The target is a beta-lactamase enzyme family protein from Thermosyntropha lipolytica, possibly a single domain of it.

Target sequence: MISPSENMQGIMMIGFFIRPVLPRLYTLAVLLEQAGSGRIGLDEDYVLRAEDKYVQGTRVEGSGILKGMKPGKIYSYRELAYLMITASDNVAANIILDRIGFPIVNKNMLKYYFL

Starting binder: MKVKFNFKKYKTDEEKIYELFKIYKKAFKEKHGPFDEEELKFVEEILKKIAKVLVEIGKDMGIDDEVEMDLDFL

Computed backbone of the complex, before any changes:
Amino acid sequence: MISPSENMQGIMMIGFFIRPVLPRLYTLAVLLEQAGSGRIGLDEDYVLRAEDKYVQGTRVEGSGILKGMKPGKIYSYRELAYLMITASDNVAANIILDRIGFPIVNKNMLKYYFL
Amino acid sequence: MKVKFNFKKYKTDEEKIYELFKIYKKAFKEKHGPFDEEELKFVEEILKKIAKVLVEIGKDMGIDDEVEMDLDFL
Repeated sequence: MISPSENMQGIMMIGFFIRPVLPRLYTLAVLLEQAGSGRIGLDEDYVLRAEDKYVQGTRVEGSGILKGMKPGKIYSYRELAYLMITASDNVAANIILDRIGFPIVNKNMLKYYFL
Repeated sequence: MKVKFNFKKYKTDEEKIYELFKIYKKAFKEKHGPFDEEELKFVEEILKKIAKVLVEIGKDMGIDDEVEMDLDFL
């Protein structure tokens, strides 16, 4: 039986060449599903790092709040998921992406980090 | 784009998910559309998942009133 993650990756491979926004939407849905389903410990704490504000040297931008917060502040993954969904917080989204281990599937998927 | 959503306005999780889905679908189609039939099925499936997750997280965090949502993530 194919796991939901494996099936969704197959769908992403089909869609990548039609519209670039569709792979990004799929990646976001996987992040949200894992955050909401308890596969990530939602009460687990994350300590914000200075490097979380950058992806490969590029500053994370957008409307979220975490890009302006001091390193060392503590957020639960529940709070990170809430910020990702309600404030479009790209720093929160990238923290959750790293937690679910998306890079272990395909390094090329890293280009869909939220900037 | 910012929109307001009031969790108190709806009785069931299914109602909340459906209304959020409609908000997301409208915003996404306006921003990225038009879509062909197959693309739209894919988009709708994903937007329903996003709506479901928001309702679940909102319950876990005790959110029971109006929220302003930034839809730029779409």

All structures here, and all verdicts on whether a mutation helps, harms or preserves binding, are computed rather than measured.

## Round 1: H32K

Is binding to the target diminished in the binder's H32K variant?

Prediction: Yes, diminished. A loop histidine becomes a flexible, positively charged lysine. Neither the starting design nor the variant can be placed reliably on the target, so contacts cannot explain the difference. The starting design remains the baseline, the best so far.

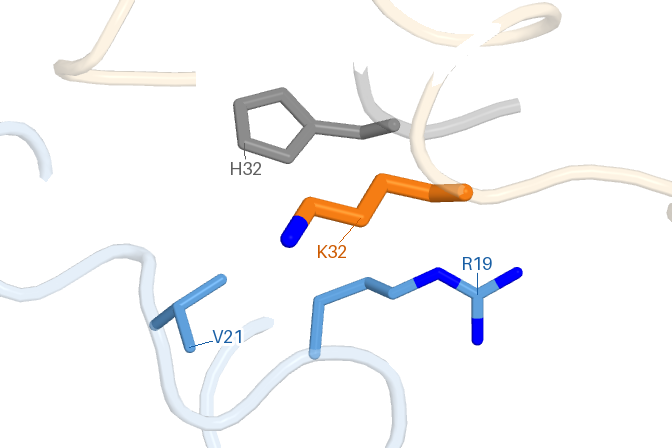
H32K near target R19 and V21, with the old side chain gray, the new one orange and target residues blue. The close-ups each come from a single predicted structure, whose polar contacts are dashed; only those that persist from model to model count as bonds in the text.

## Round 2: D70E

Does D70E weaken or strengthen the binder's grip?

Prediction: Weakens it. The mutation keeps the negative charge in the binder's second strand but extends it by one carbon. With the binding position still uncertain, the cause is unknown. D70 stays.

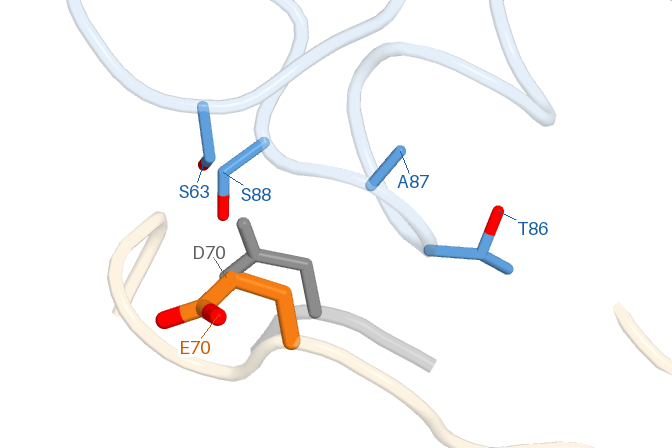
D70E beside target S63, T86, A87 and S88.

## Round 3: E39F

Up, down or flat: how does E39F affect binding?

Prediction: Down. An aromatic ring replaces an acid in the binder's second helix, but the added hydrophobic surface brings no dependable docking. The mutation is dropped.

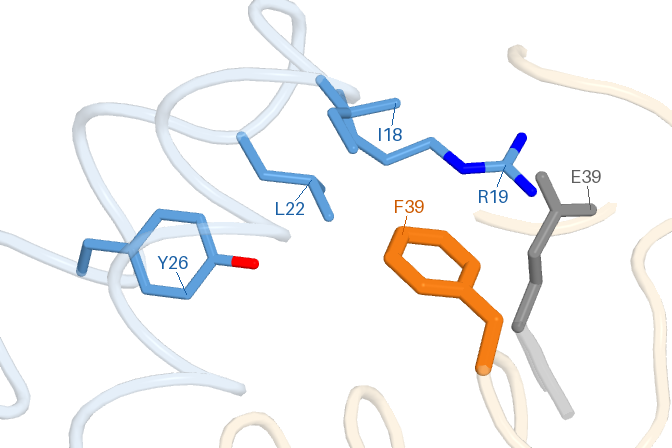
E39F with target I18, R19, L22 and Y26.

## Round 4: D72Y

Is binding diminished in the D72Y variant?

Prediction: Yes. A small, charged loop residue near the binder's tail becomes a bulky tyrosine. Neither version has trustworthy contacts to compare, and D72 is retained.

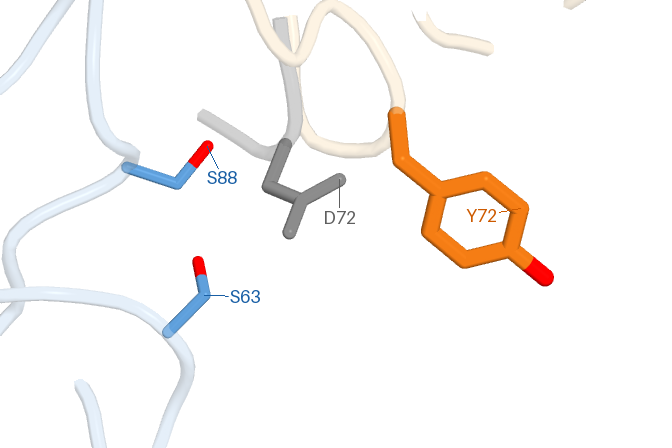
D72Y near target S63 and S88.

## Round 5: E39D

Could you tell me whether E39D loosens or tightens the grip?

Prediction: Loosens it. Aspartate keeps the charge but has less reach and generally suits helices less well. Either could matter, though the unresolved interface cannot confirm it. E39 stays.

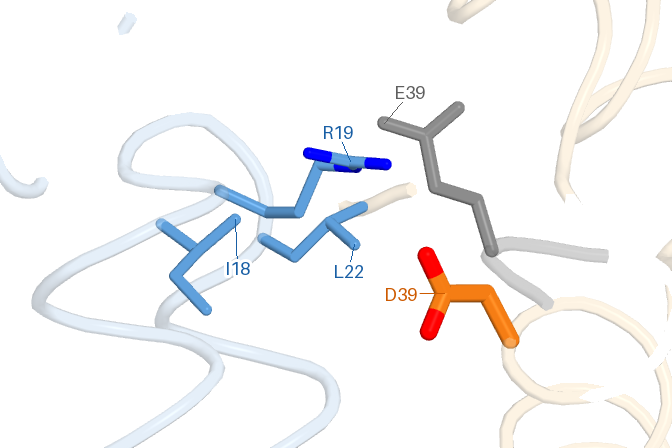
E39D with target I18, R19 and L22.

## Round 6: Y24K, I46V and M61I

Do Y24K, I46V and M61I together send binding up, send it down or leave it flat?

Prediction: Down. The binder's first helix trades a ring for a charge, while its second gets two side chains branched close to the backbone. The docking remains uncertain, and no single mutation can be blamed. All three are discarded.

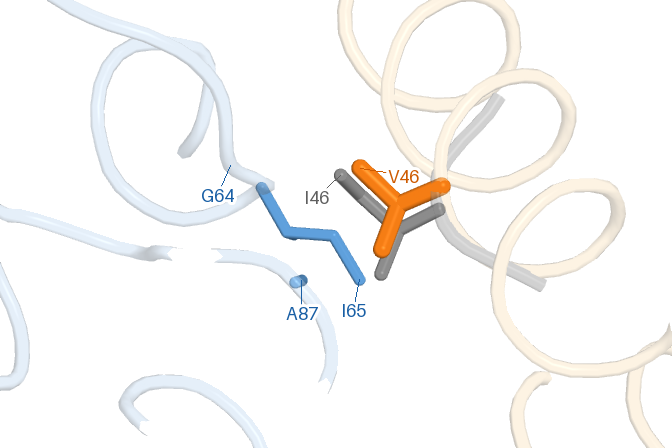
I46V near target G64, I65 and A87, with the old binder laid onto the new pose.

## Round 7: L54F

Does L54F diminish binding?

Prediction: It does. This second-helix position stays hydrophobic but becomes larger and more rigid. Without a credible placement, a clash is only a guess. L54 remains.

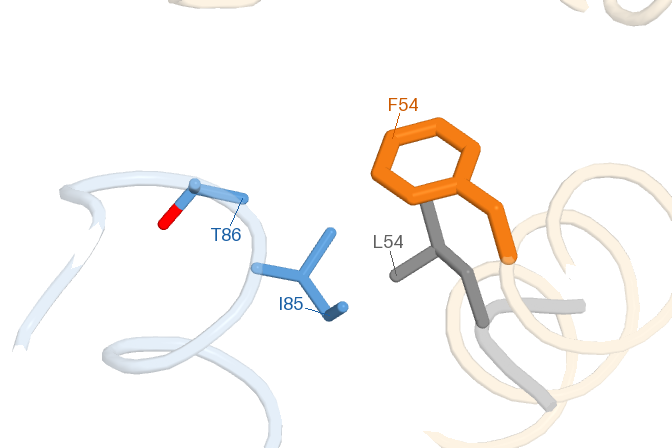
L54F beside target I85 and T86.

## Round 8: K49N, D70N and F73L

Does combining K49N, D70N and F73L weaken or strengthen the grip?

Prediction: Weakens it. The binder loses a positive charge in its second helix, a negative charge in its second strand and a ring in its tail loop. These effects cannot be separated, and no clear interface emerges. The starting design is still the baseline.

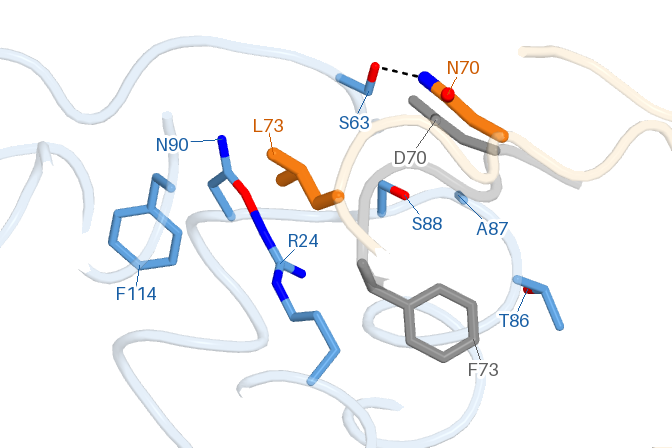
F73L and D70N near target R24, S63, T86, A87 and S88, with the old binder laid onto the new pose.

## Round 9: V53G

Answer with up, down or flat: what does V53G do to binding?

Prediction: Up. The binder now takes a definite position, with G53 in its second helix just grazing target L32. Glycine usually destabilizes helices, so the benefit may come from removing a side chain that kept this helix from settling against the target. V53G enters the baseline.

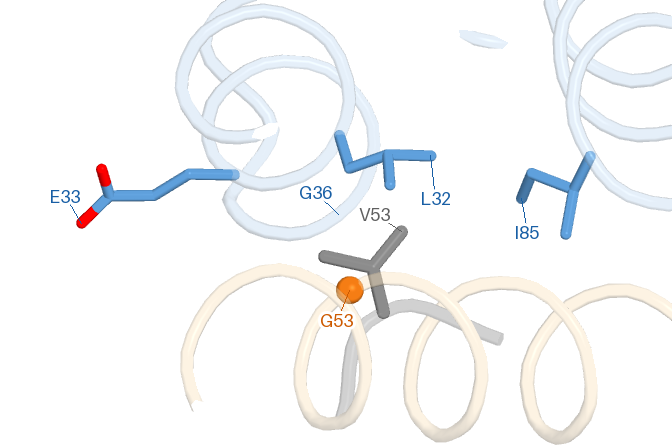
V53G with target L32, E33, G36 and I85.

## Round 10: F42V

Is binding diminished in the F42V variant?

Prediction: No; it is enhanced. F42, in the binder's second helix, rested against target F17 and Y26, whereas valine only brushes target I11. Elsewhere, binder L54 now meets target L32, binder M69 meets target I85, and binder D60 forms a hydrogen bond involving backbone with target R78.

The smaller side chain may let the rest of the helix seat better, outweighing the lost aromatic contacts. F42V is carried forward.

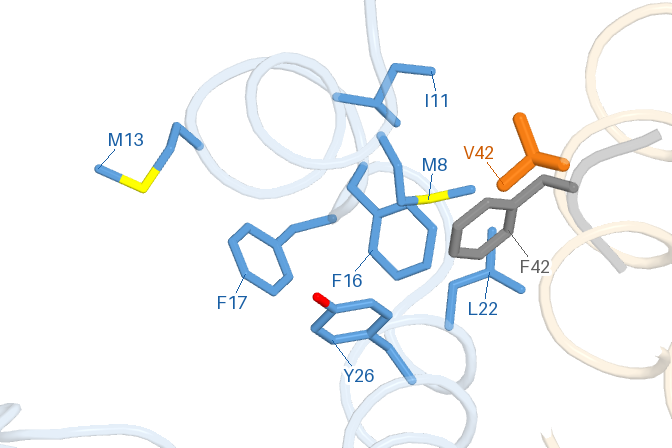
F42V among target M8, I11, F17, L22 and Y26.

## Round 11: M61D

Would M61D weaken or strengthen the binder's hold?

Prediction: Weaken it. M61, late in the second helix, lay against target R78, A81 and Y82, but aspartate keeps no lasting contact. The binder shifts, gaining contacts with target L22, Y26 and A29 while its L47 and I50 lose target L25, and I50 also loses target L28.

A nearby arginine might seem to invite an acid, but this site appears to prefer methionine's long, nonpolar chain. M61 stays.

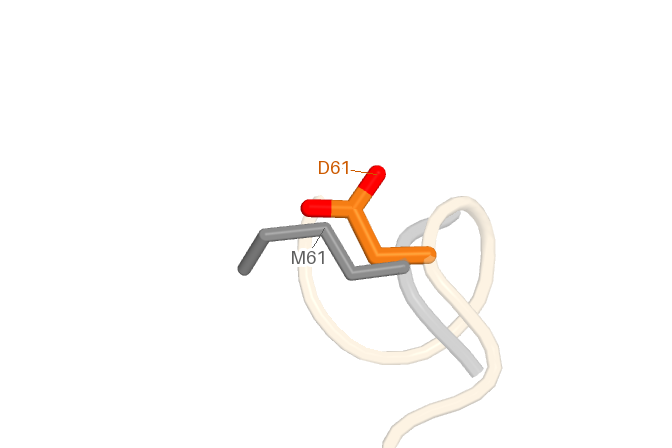
M61D with the old binder laid onto the new pose and no target residue close enough to draw.

## Round 12: I46S

Is binding up, down or flat with I46S?

Prediction: Down, sharply. Isoleucine in the binder's second helix nestled against target M8, L25 and Y26. With serine, the binder can no longer be placed reliably. A small, polar side chain probably leaves this hydrophobic patch uncovered, removing an anchor. The mutation is rejected.

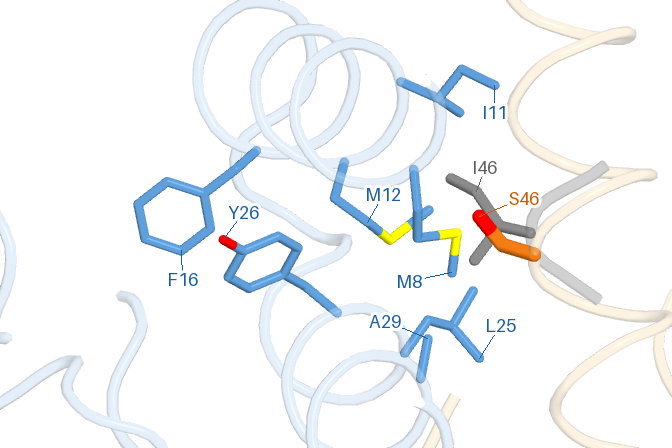
I46S among target M8, I11, L25, Y26 and A29.

## Round 13: D70N

Is binding diminished by D70N alone?

Prediction: No; it is enhanced. Binder D70 hydrogen-bonded to target S63, paired backbone to backbone with target T86, and lay against target A87 and S88. Asparagine keeps the bonds and the A87 contact, and adds side-chain and backbone hydrogen bonds with S88. Its neutral amide can donate as well as accept, which may suit this serine-bearing surface.

Binder I50 also exchanges target L25 and L28 for I85, among other adjustments. D70N joins the baseline. Round 8 included it with two other mutations on an earlier design, showing how little a combined result says about each member.

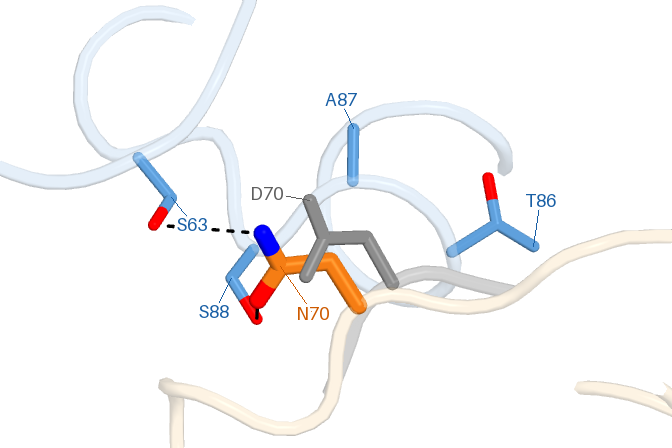
D70N beside target S63, T86, A87 and S88.

## Round 14: L71A

Could you advise me whether L71A weakens or strengthens the grip?

Prediction: Weakens it greatly. L71, in the binder's tail loop, made only glancing contact with target S88, yet alanine leaves the whole docking uncertain. That contact hardly explains the loss; leucine may instead support the binder's own fold or position its tail. L71 is kept.

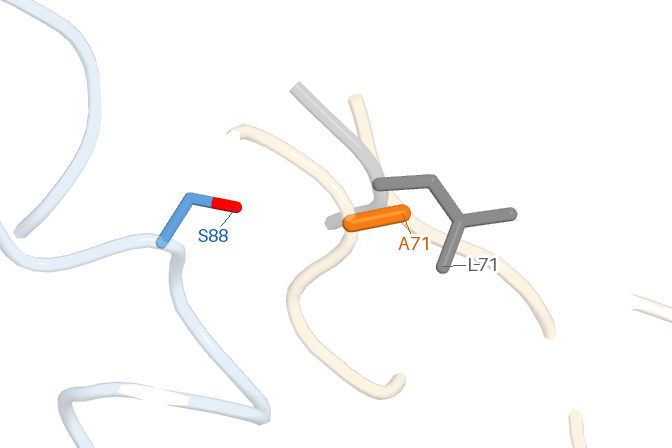
L71A near target S88, with the variant laid onto the earlier design's pose.

## Round 15: F35Y

Up, down or flat: how does F35Y affect binding?

Prediction: Flat. Phenylalanine in this binder loop leaned on target R19, and tyrosine touches it more lightly. The added hydroxyl finds no evident partner on the target. The baseline keeps F35.

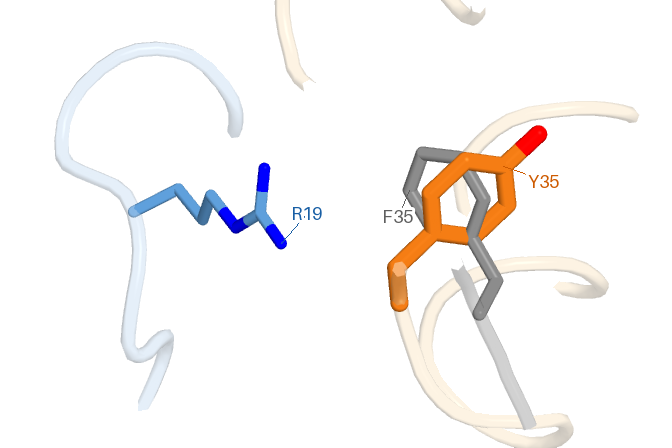
F35Y beside target R19.

## Round 16: I46M, G58A and F73W

Is binding diminished when I46M, G58A and F73W are combined?

Prediction: No; it is enhanced. In the binder's second helix, M46 covers target M8, L25 and Y26 as isoleucine did. Position 58 has no persistent target contact either way, though alanine may steady the helix.

In the tail, W73 retains phenylalanine's contacts with target L25, L28, I85 and S88 and the backbone hydrogen bonds with target R24 and S88. It adds a hydrogen bond to the backbone of target I85, presumably through its ring NH. Elsewhere, binder F35 and L47 gain target L22 and L25, respectively, while binder K31 approaches the like-charged target R24.

No mutation can take sole credit, and all three enter the baseline.

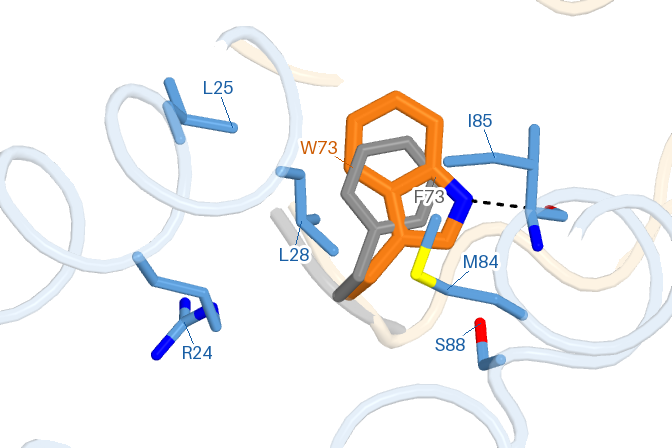
F73W among target R24, L25, L28, M84, I85 and S88.

## Round 17: W73T

Does W73T loosen or tighten the binder's grip?

Prediction: Loosens it greatly. Threonine hydrogen-bonds to target R24 and S88, but loses tryptophan's contacts with target L25, L28 and I85. The binder shifts, its F28 and H32 leaving target V21 as new contacts form with target I14, I18 and R19. Polar bonds apparently cannot replace a large ring filling this hydrophobic site. W73 stays.

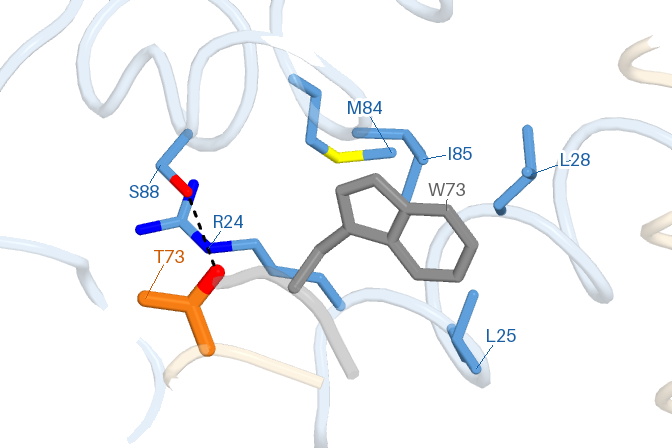
W73T among target R24, L25, L28, M84, I85 and S88.

## What this target wants

The best design is the round 16 baseline, carrying F42V, I46M, V53G, G58A, D70N and F73W. It docks convincingly in the model and is predicted to bind far better than the start.

Final binder: MKVKFNFKKYKTDEEKIYELFKIYKKAFKEKHGPFDEEELKVVEEMLKKIAKGLVEIAKDMGIDDEVEMNLDWL

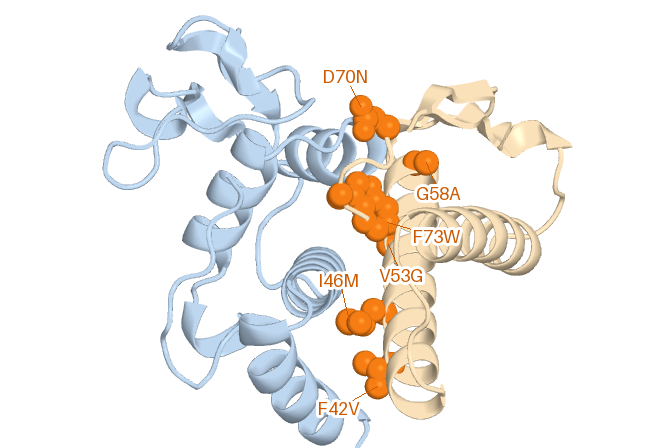
The final complex, with the target pale blue, the binder pale orange and side chains that differ from the start as orange spheres.

The predictions favor a hydrophobic face along the binder's second helix. Binder M46, L47 and I50 cover the target patch around L25, while binder L54, I57 and M61 meet the region around target Y82. Position 46 suits methionine or isoleucine, and 61 suits methionine. Smaller residues are preferred at 42 and 53, namely valine and glycine.

In the binder's tail, they favor asparagine at 70 for hydrogen bonds with target T86 and S88, leucine at 71, and a large aromatic at 73 against target L25, L28 and I85. At the interface's edge, binder E39 forms a salt bridge with target R19, and position 35 tolerates phenylalanine or tyrosine.

The changes to avoid, by these predictions, are small polar or charged residues at binder positions 46, 61 and 73, and trimming L71 merely because it makes little contact with the target.